# Editing a nanobody against a YgiT-type zinc finger protein

The nanobody covered a surface of a bacterial YgiT-type zinc finger domain protein made of strands, a neighboring helix and nearby loops. Leucine and valine side chains offered nonpolar packing there, while glutamates and arginines offered charged partners.

Target sequence: MQCPVCGGVMEAGKTSLTLERSMERIIVIKNVPALVCKQCGENFIDISVSKQVEKMVISAEKSGIKLGFLEFDQAA

Starting nanobody: QVQLVESGGGLVQAEGSLRLSCLVSGDPKYIISAGWYRQAPGKQREFVARIEGDGSIYYADSVRGRFTISKDNSKKTLYLQMGSLQPEDTAVYYCRLRTLGDYWGQGTQVTVSS

Folding the sequences together gives this model.
């Protein structure tokens, strides 16, 4: 698949996402599956992975976590 | 419903300066990164600068030391201060906001004359 930024070749890999809301909440999710461009280094998360990330962040917020590190969990 | 509107582009002489602005409307909820990209005629789009959610700032090597990215959360605006401009900086500059979605502005033209 071609990189939408630079047109380079992308490969499957992992990335960490740091999600910030209103300077009050920072949640880092590690080892998120992504396509990573070999040419420019940009990464891209597909829709199903993004939905899972959203679920994890919402769950952390409901548990009262404002600052935290989470490991990506495909099954949850 | 998140929208990005760039402004501040124009024609400037070499060694001049410009400040680009990107107004974010809507509620992005969670921000992963905000940044600037550019595309010159006949070239691929390239990264210029970005701010990560944790506040870390990154620049392309070609602009390091000349460009400064910043943001004003109260105004929901991302800035790119461009100094020591050269003809090679001529491009359409795009604002990008990564959330759980991925948003791009329509671009603003910067033209640097010699």
């Amino acid at each position: 698949m071609q990189c939408p930024v630079c047109g380079g070749v992308m490969e499957a890999g992992k990335t960490s996402l740091t999600l910030e809301r209103s300077m009050e909440r920072i949640i880092v999710i590690k080892n998120v599956p992504a396509l990573v461009c070999k040419q420019c280094g940009e990464n891209f998360i597909d829709i199903s992975v993004s939905k899972q990330v959203e679920k994890m962040v919402i769950s952390a917020e409901k548990s009262g976590i404002k600052l935290g590190f989470l490991e990506f969990d495909q099954a949850a | 419903q998140v929208q990005l509107v760039e402004s501040g582009g124009g024609l400037v002489q070499a060694e001049g300066s410009l400040r680009l602005s990107c107004l974010v409307s809507g509620d992005p909820k969670y921000i992963i990164s905000a940044g600037w990209y550019r595309q010159a005629p006949g070239k691929q789009r390239e990264f210029v600068a970005r701010i990560e959610g944790d506040g870390s700032i990154y620049y392309a090597d070609s602009v390091r030391g000349r460009f400064t990215i910043s943001k004003d959360n109260s105004k929901k605006t991302l800035y790119l201060q461009m100094g020591s401009l050269q003809p090679e900086d001529t491009a359409v500059y795009y604002c990008r906001l990564r959330t759980l979605g991925d948003y791009w502005g329509q671009g603003t033209q910067v033209t640097v004359s010699s």

All structures and effects on binding described here were computed, so they are plausible estimates rather than measurements. Numbering runs sequentially along each chain, not by an antibody scheme. Each variant was made from, and compared with, the best design so far, called the incumbent. Edited residues always belong to the nanobody, whose binding loops are CDR1, CDR2 and CDR3.

## Arginine 98 to threonine

Arg98, in CDR3, hydrogen-bonded to target Asn43 and was shortened to threonine. For this edit, predicted binding was lower, and the incumbent stayed. The variant had no reliable placement on the target. Threonine may have been too short to replace arginine's hydrogen bond.

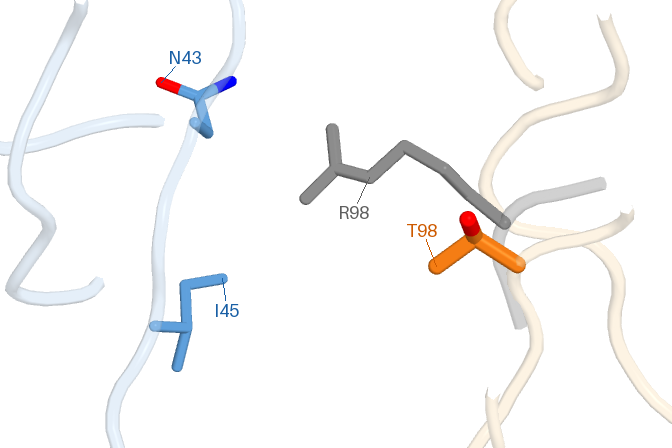
Arginine 98 to threonine near target Asn43 and Ile45, with the old side chain gray, the new one orange and target residues blue. Each close-up shows one of several predicted models, with close polar atoms joined by dashes; the text counts only contacts that most of the models share.

## Tyrosine 30 to tryptophan, isoleucine 32 to proline, leucine 100 to valine

In CDR1, Tyr30 packed against target Leu19, Arg21, Val57 and Glu61, also hydrogen-bonding to Glu61, while Ile32 lay against target Leu17 and Leu19. Leu100, in CDR3, touched target Leu19, Val53 and Glu54.

Under these edits, predicted affinity fell sharply, and the variant was dropped. Its pose was uncertain. Proline may have distorted CDR1, or valine may have left a gap, but neither was tested alone.

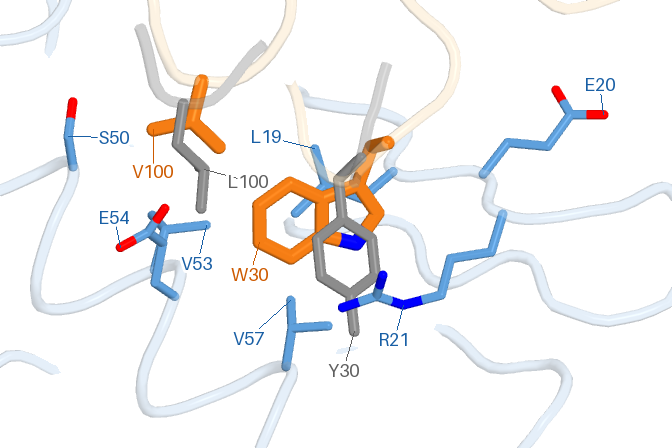
Tyrosine 30 to tryptophan and leucine 100 to valine near target Leu19, Arg21, Val53 and Val57.

## Tyrosine 30 to alanine

This edit removed the ring that bridged the target's strand and helix, along with the hydroxyl facing target Glu61. Modelled binding went down steeply, and tyrosine was kept. No convincing complex emerged, suggesting that a methyl group supplied too little packing in this setting.

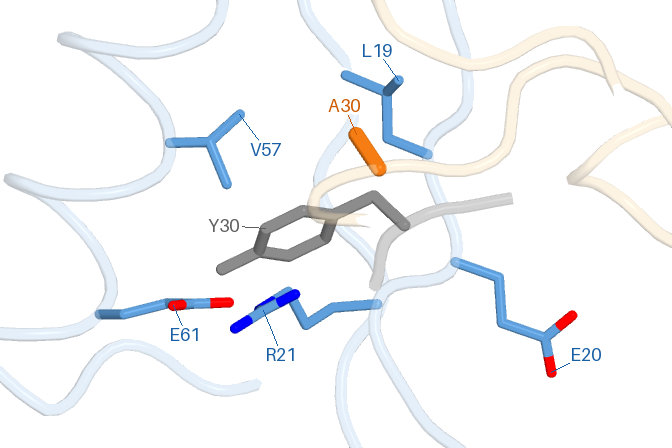
Tyrosine 30 to alanine near target Leu19, Arg21, Val57 and Glu61.

## Tyrosine 30 to leucine, arginine 98 to histidine, leucine 100 to histidine

These edits replaced two residues covering target Leu19 and the partner of target Asn43. The variant showed much poorer predicted binding and was set aside. It lacked a dependable pose. A polar histidine beside target Leu19 and Val53 was one possible cost, and the loss of Arg98 another.

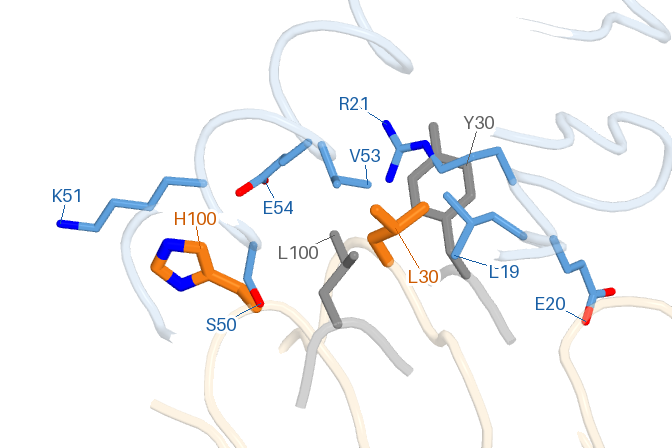
Tyrosine 30 to leucine and leucine 100 to histidine near target Leu19, Val53 and Glu54.

## Isoleucine 31 to valine, isoleucine 32 to methionine

Ile31, in CDR1, formed a backbone-to-backbone hydrogen bond with target Glu20, and Ile32 rested on target Leu17 and Leu19. The computed call for this pair was that binding was down, so both isoleucines stayed. The binding geometry was unresolved. Valine retains the same backbone groups, so flexible methionine fitting the leucines less well was a plausible, unproven explanation.

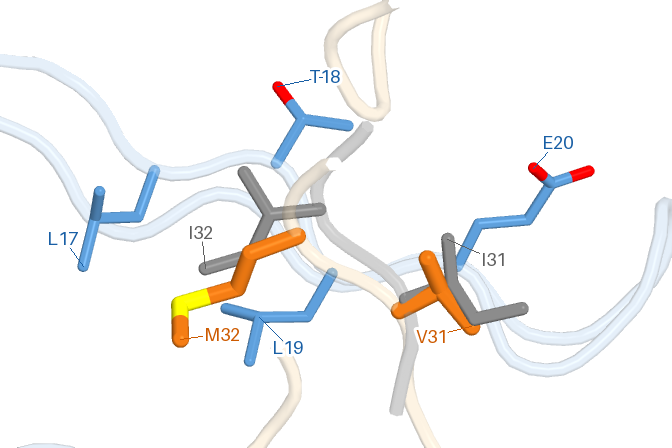
Isoleucine 31 to valine and isoleucine 32 to methionine near target Leu17, Leu19 and Glu20.

## Glycine 53 to histidine

Gly53, in CDR2, only grazed target Thr18, Glu20 and Ile26. For histidine here, predicted binding was far lower, and the edit was discarded. No trustworthy pose was found. The ring probably needed more room than the target's strand allowed.

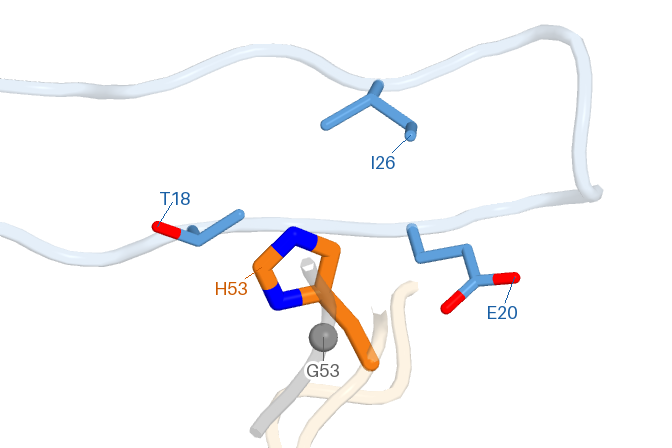
Glycine 53 to histidine near target Thr18, Glu20 and Ile26.

## Tyrosine 30 to isoleucine, isoleucine 31 to glutamine, arginine 96 to lysine

Two edits altered the CDR1 stretch lying along target Leu19 to Arg21. The third replaced Arg96, in CDR3, which formed a salt bridge with target Glu42. Under this combination, expected affinity dropped greatly, leaving the incumbent in place. The complex was poorly defined. Lysine preserved the charge but not arginine's hydrogen-bonding geometry, though the CDR1 edits could equally have been responsible.

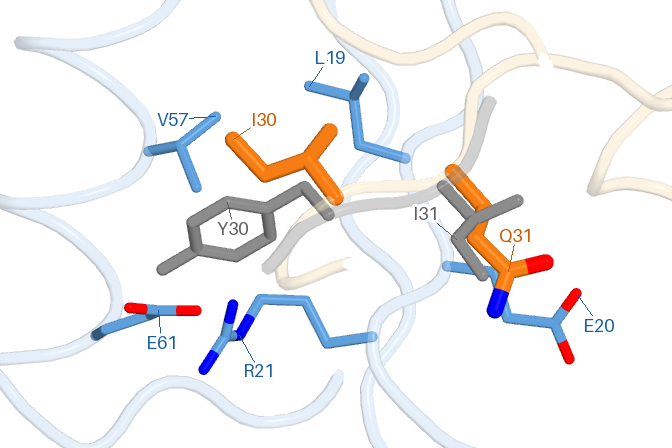
Tyrosine 30 to isoleucine and isoleucine 31 to glutamine near target Leu19, Glu20 and Val57.

## Isoleucine 32 to proline, aspartate 54 to tyrosine, arginine 96 to glycine

Ile32 covered the target's two strand leucines, Asp54 in CDR2 touched target Thr18, and Arg96 paired with target Glu42. Predicted binding went down heavily, and nothing was carried forward. The nanobody had no clear placement. Backbone strain, added bulk and a lost charge were all possible causes.

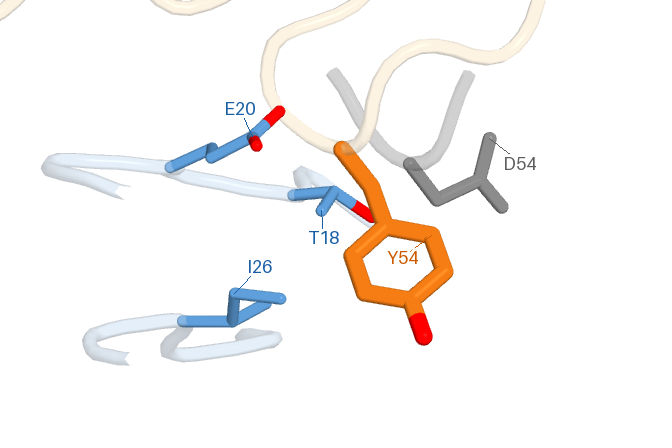
Aspartate 54 to tyrosine near target Thr18, Glu20 and Ile26.

## Tyrosine 30 to arginine, leucine 100 to phenylalanine

Both original residues packed on target Leu19 and the helix beside it. The variant showed far poorer computed binding and was rejected. Without a credible pose, the cause stayed open: arginine brought charge to a partly nonpolar patch, and phenylalanine may have crowded target Val53.

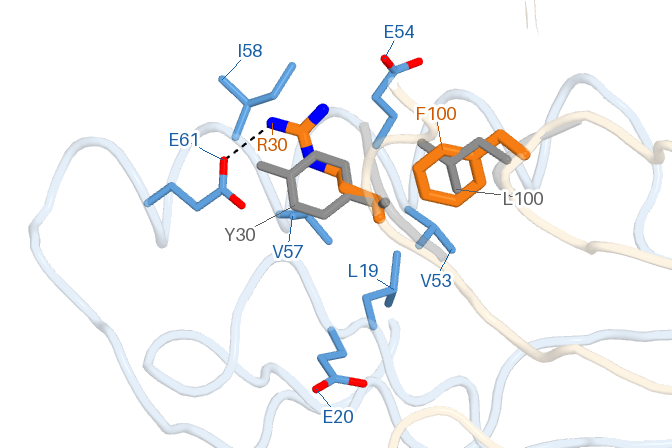
Tyrosine 30 to arginine and leucine 100 to phenylalanine near target Leu19, Val53, Val57 and Glu61.

## Tyrosine 30 to valine, isoleucine 31 to threonine, glycine 53 to alanine

Tyr30 reached the target's helix, Ile31 bonded to the backbone of target Glu20, and Gly53 made only glancing contact. The prediction for this trio was that binding was roughly flat, so the incumbent remained.

Val30 kept target Leu19 and Arg21 but lost the helix, and nanobody Leu100 lost target Leu19. Thr31 preserved the backbone bond, while Ala53 packed on target Thr18, Leu19 and Glu20. That new packing may have offset the losses. Evidently a ring at position 30 was not indispensable.

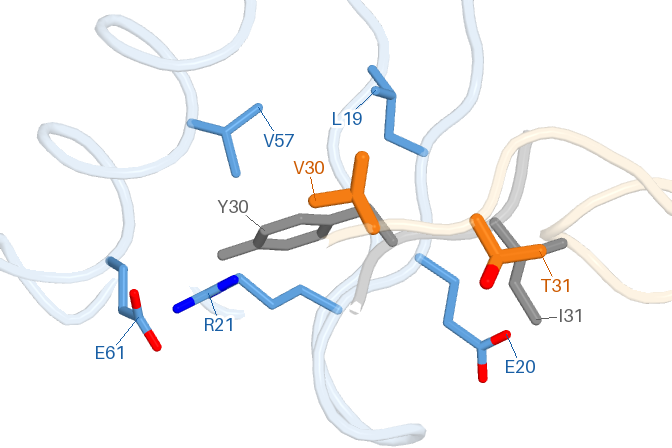
Tyrosine 30 to valine and isoleucine 31 to threonine near target Leu19, Glu20 and Arg21.

## Glycine 53 to leucine, arginine 96 to lysine, arginine 98 to proline

Gly53 sat close to target Thr18, and the arginines engaged target Glu42 and Asn43. For these edits, modelled binding was much lower, and none was kept. The pose could not be established. Crowding at position 53 and the loss of Arg98 both fitted earlier results, but their shares could not be separated.

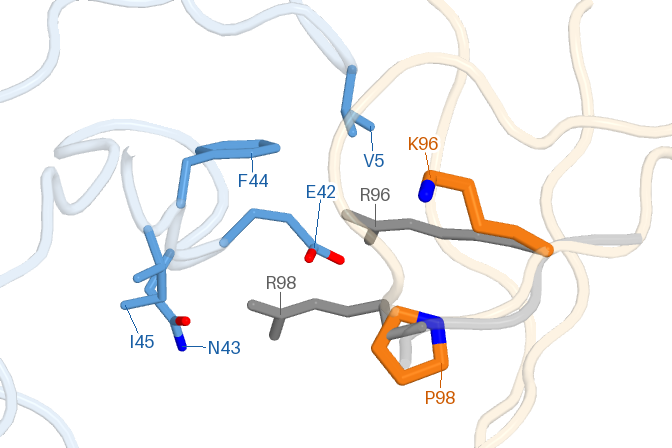
Arginine 98 to proline and arginine 96 to lysine, laid onto the incumbent's pose, near target Glu42 and Asn43.

## Glycine 53 to serine, arginine 98 to threonine

This variant added a small polar group beside target Thr18 and replaced the partner of target Asn43. Under the pair, predicted affinity went down, and the incumbent stood.

Ser53 packed on target Thr18, but Thr98 found no lasting partner. CDR1 gained contacts with target Glu20 and Arg21, while framework Gln44 and Arg45 lost their packing on target Cys6 and Val5. Threonine 98 was the likelier liability, having lowered predicted binding alone.

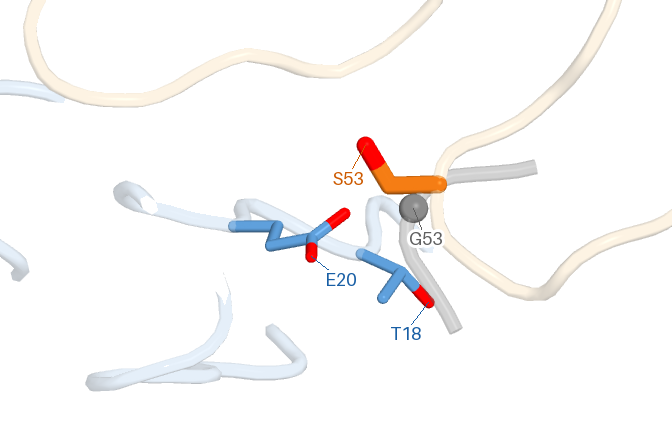
Glycine 53 to serine near target Thr18 and Glu20.

## Arginine 98 to glutamine

Glutamine offered an uncharged hydrogen-bonding group in place of the arginine that met target Asn43. Expected binding went down, and arginine was retained. The modelled placement was unreliable. Together with the threonine result, this suggested that polarity was not enough, and that arginine's reach or charge mattered.

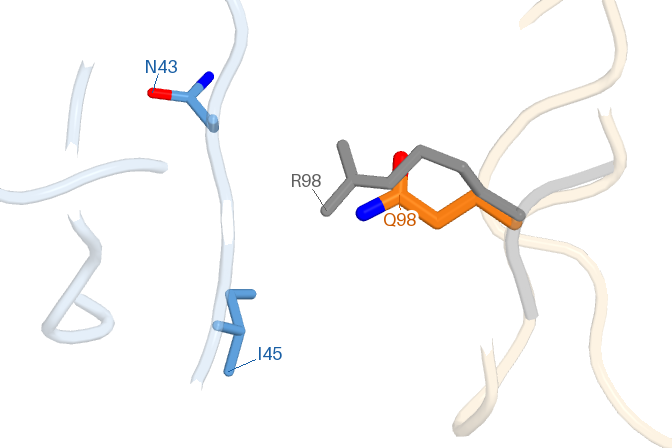
Arginine 98 to glutamine near target Asn43 and Ile45.

## Lysine 29 to glycine, tyrosine 30 to tryptophan, aspartate 54 to serine

Lys29, in CDR1, brushed target Glu20 and Arg21. Tyr30 spanned strand and helix, and Asp54 lay against target Thr18. The variant showed better predicted binding and became the incumbent.

Trp30 kept tyrosine's packing partners and added target Glu20, Arg25 and Ile27, though the hydrogen bond to target Glu61 disappeared. Gly29 and Ser54 made only light contact. Nanobody Asp27 gained a salt bridge with target Arg21, while framework Gln44 lost its hydrogen bonds and Arg45 its packing. Broader packing, or less charge repulsion near target Arg21 and Glu20, could have helped, but no edit was isolated.

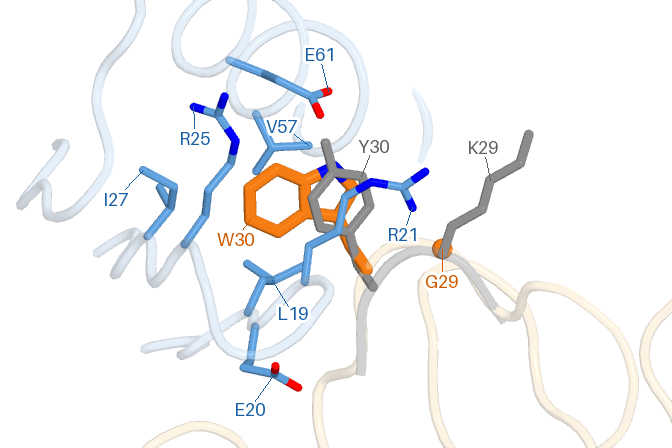
Tyrosine 30 to tryptophan and lysine 29 to glycine near target Leu19, Arg21, Arg25, Ile27 and Val57.

## Glycine 53 to serine

Gly53 still only skimmed target Thr18, Glu20 and Ile26, and this time it was edited alone. The computed call was that binding was up, and serine joined the incumbent. Both Ser53 and its neighbor Ser54 now packed on target Thr18. A small side chain apparently filled a space too tight for histidine.

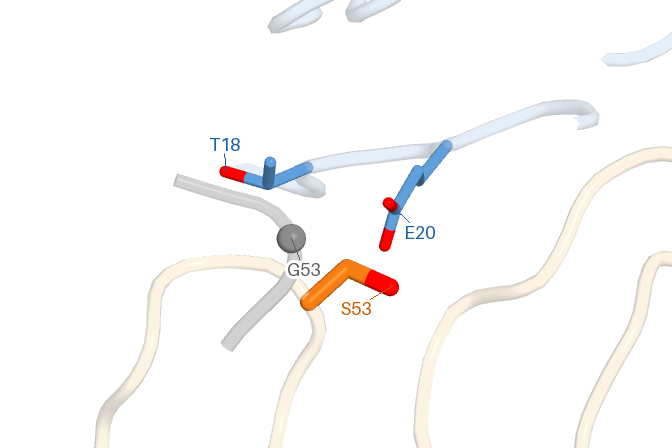
Glycine 53 to serine near target Thr18 and Glu20.

## Tryptophan 30 to tyrosine

Trp30 stretched from target Arg25 and Ile27 across to the helix, and this edit restored the original residue. For tyrosine, predicted binding was about steady, so tryptophan stayed. Tyr30 retained target Leu19, Glu20, Arg21, Arg25 and Val57 but lost Ile27 and Glu61. Those extra contacts seemed to add little, which cautioned against crediting tryptophan alone for the earlier gain.

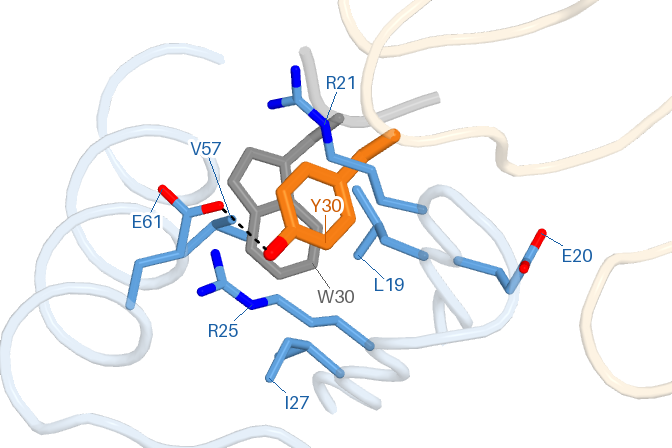
Tryptophan 30 to tyrosine near target Leu19, Arg21, Ile27, Val57 and Glu61.

## Glutamate 52 to arginine, aspartate 102 to alanine

Neither Glu52, in CDR2, nor Asp102, in CDR3, had a persistent target contact. Under these edits, predicted affinity went up, and both were adopted.

Arg52 formed a salt bridge with target Glu42 and a hydrogen bond to the backbone of target Gly41, while Ala102 remained without a partner. Nanobody Arg98 also gained a salt bridge with target Glu42, and Ser53 packed on and hydrogen-bonded to target Glu20. Reversing a charge near target Glu42 was the most visible explanation, although removing Asp102 may also have suited this acidic surface.

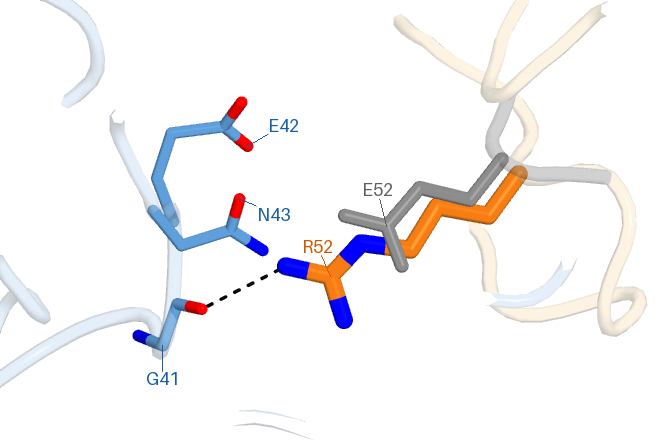
Glutamate 52 to arginine near target Gly41, Glu42 and Asn43.

## The resulting design and the target's preferences

That variant was the best overall, with a confidently modelled interface and far better predicted binding than the start. It carried Gly29, Trp30, Arg52, Ser53, Ser54 and Ala102.

Final nanobody: QVQLVESGGGLVQAEGSLRLSCLVSGDPGWIISAGWYRQAPGKQREFVARIRSSGSIYYADSVRGRFTISKDNSKKTLYLQMGSLQPEDTAVYYCRLRTLGAYWGQGTQVTVSS

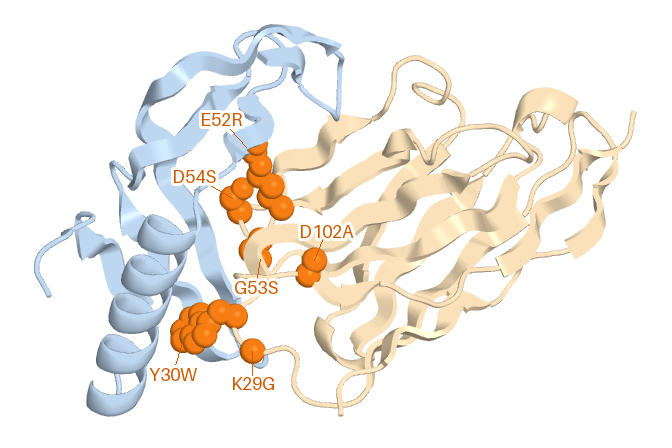
The whole final complex, with the target pale blue, the nanobody pale orange and side chains that differ from the start as orange spheres.

The predictions favored nonpolar cover for target Leu19 and its neighbors, supplied by nanobody positions 30, 32 and 100. Tryptophan and tyrosine served about equally at 30, and valine was tolerated in one combination. Ile32 and Leu100 were never bettered, though they were only edited alongside other residues. Position 31 contributed through its backbone bond to target Glu20.

Around target Glu42 and Asn43, the predictions favored positive charge: nanobody Arg50, Arg52 and Arg98 all formed salt bridges with Glu42 in the final model, and Arg98 also held Asn43. Near target Thr18 and Glu20, they favored a small residue at 53, with serine offering both packing and a hydrogen bond. Nanobody Asp27 complemented target Arg21.

They argued against alanine at 30, bulk at 53 and shorter, uncharged replacements for Arg98. Proline at 32 and edits to Arg96 also merited caution, although that evidence came only from combined edits.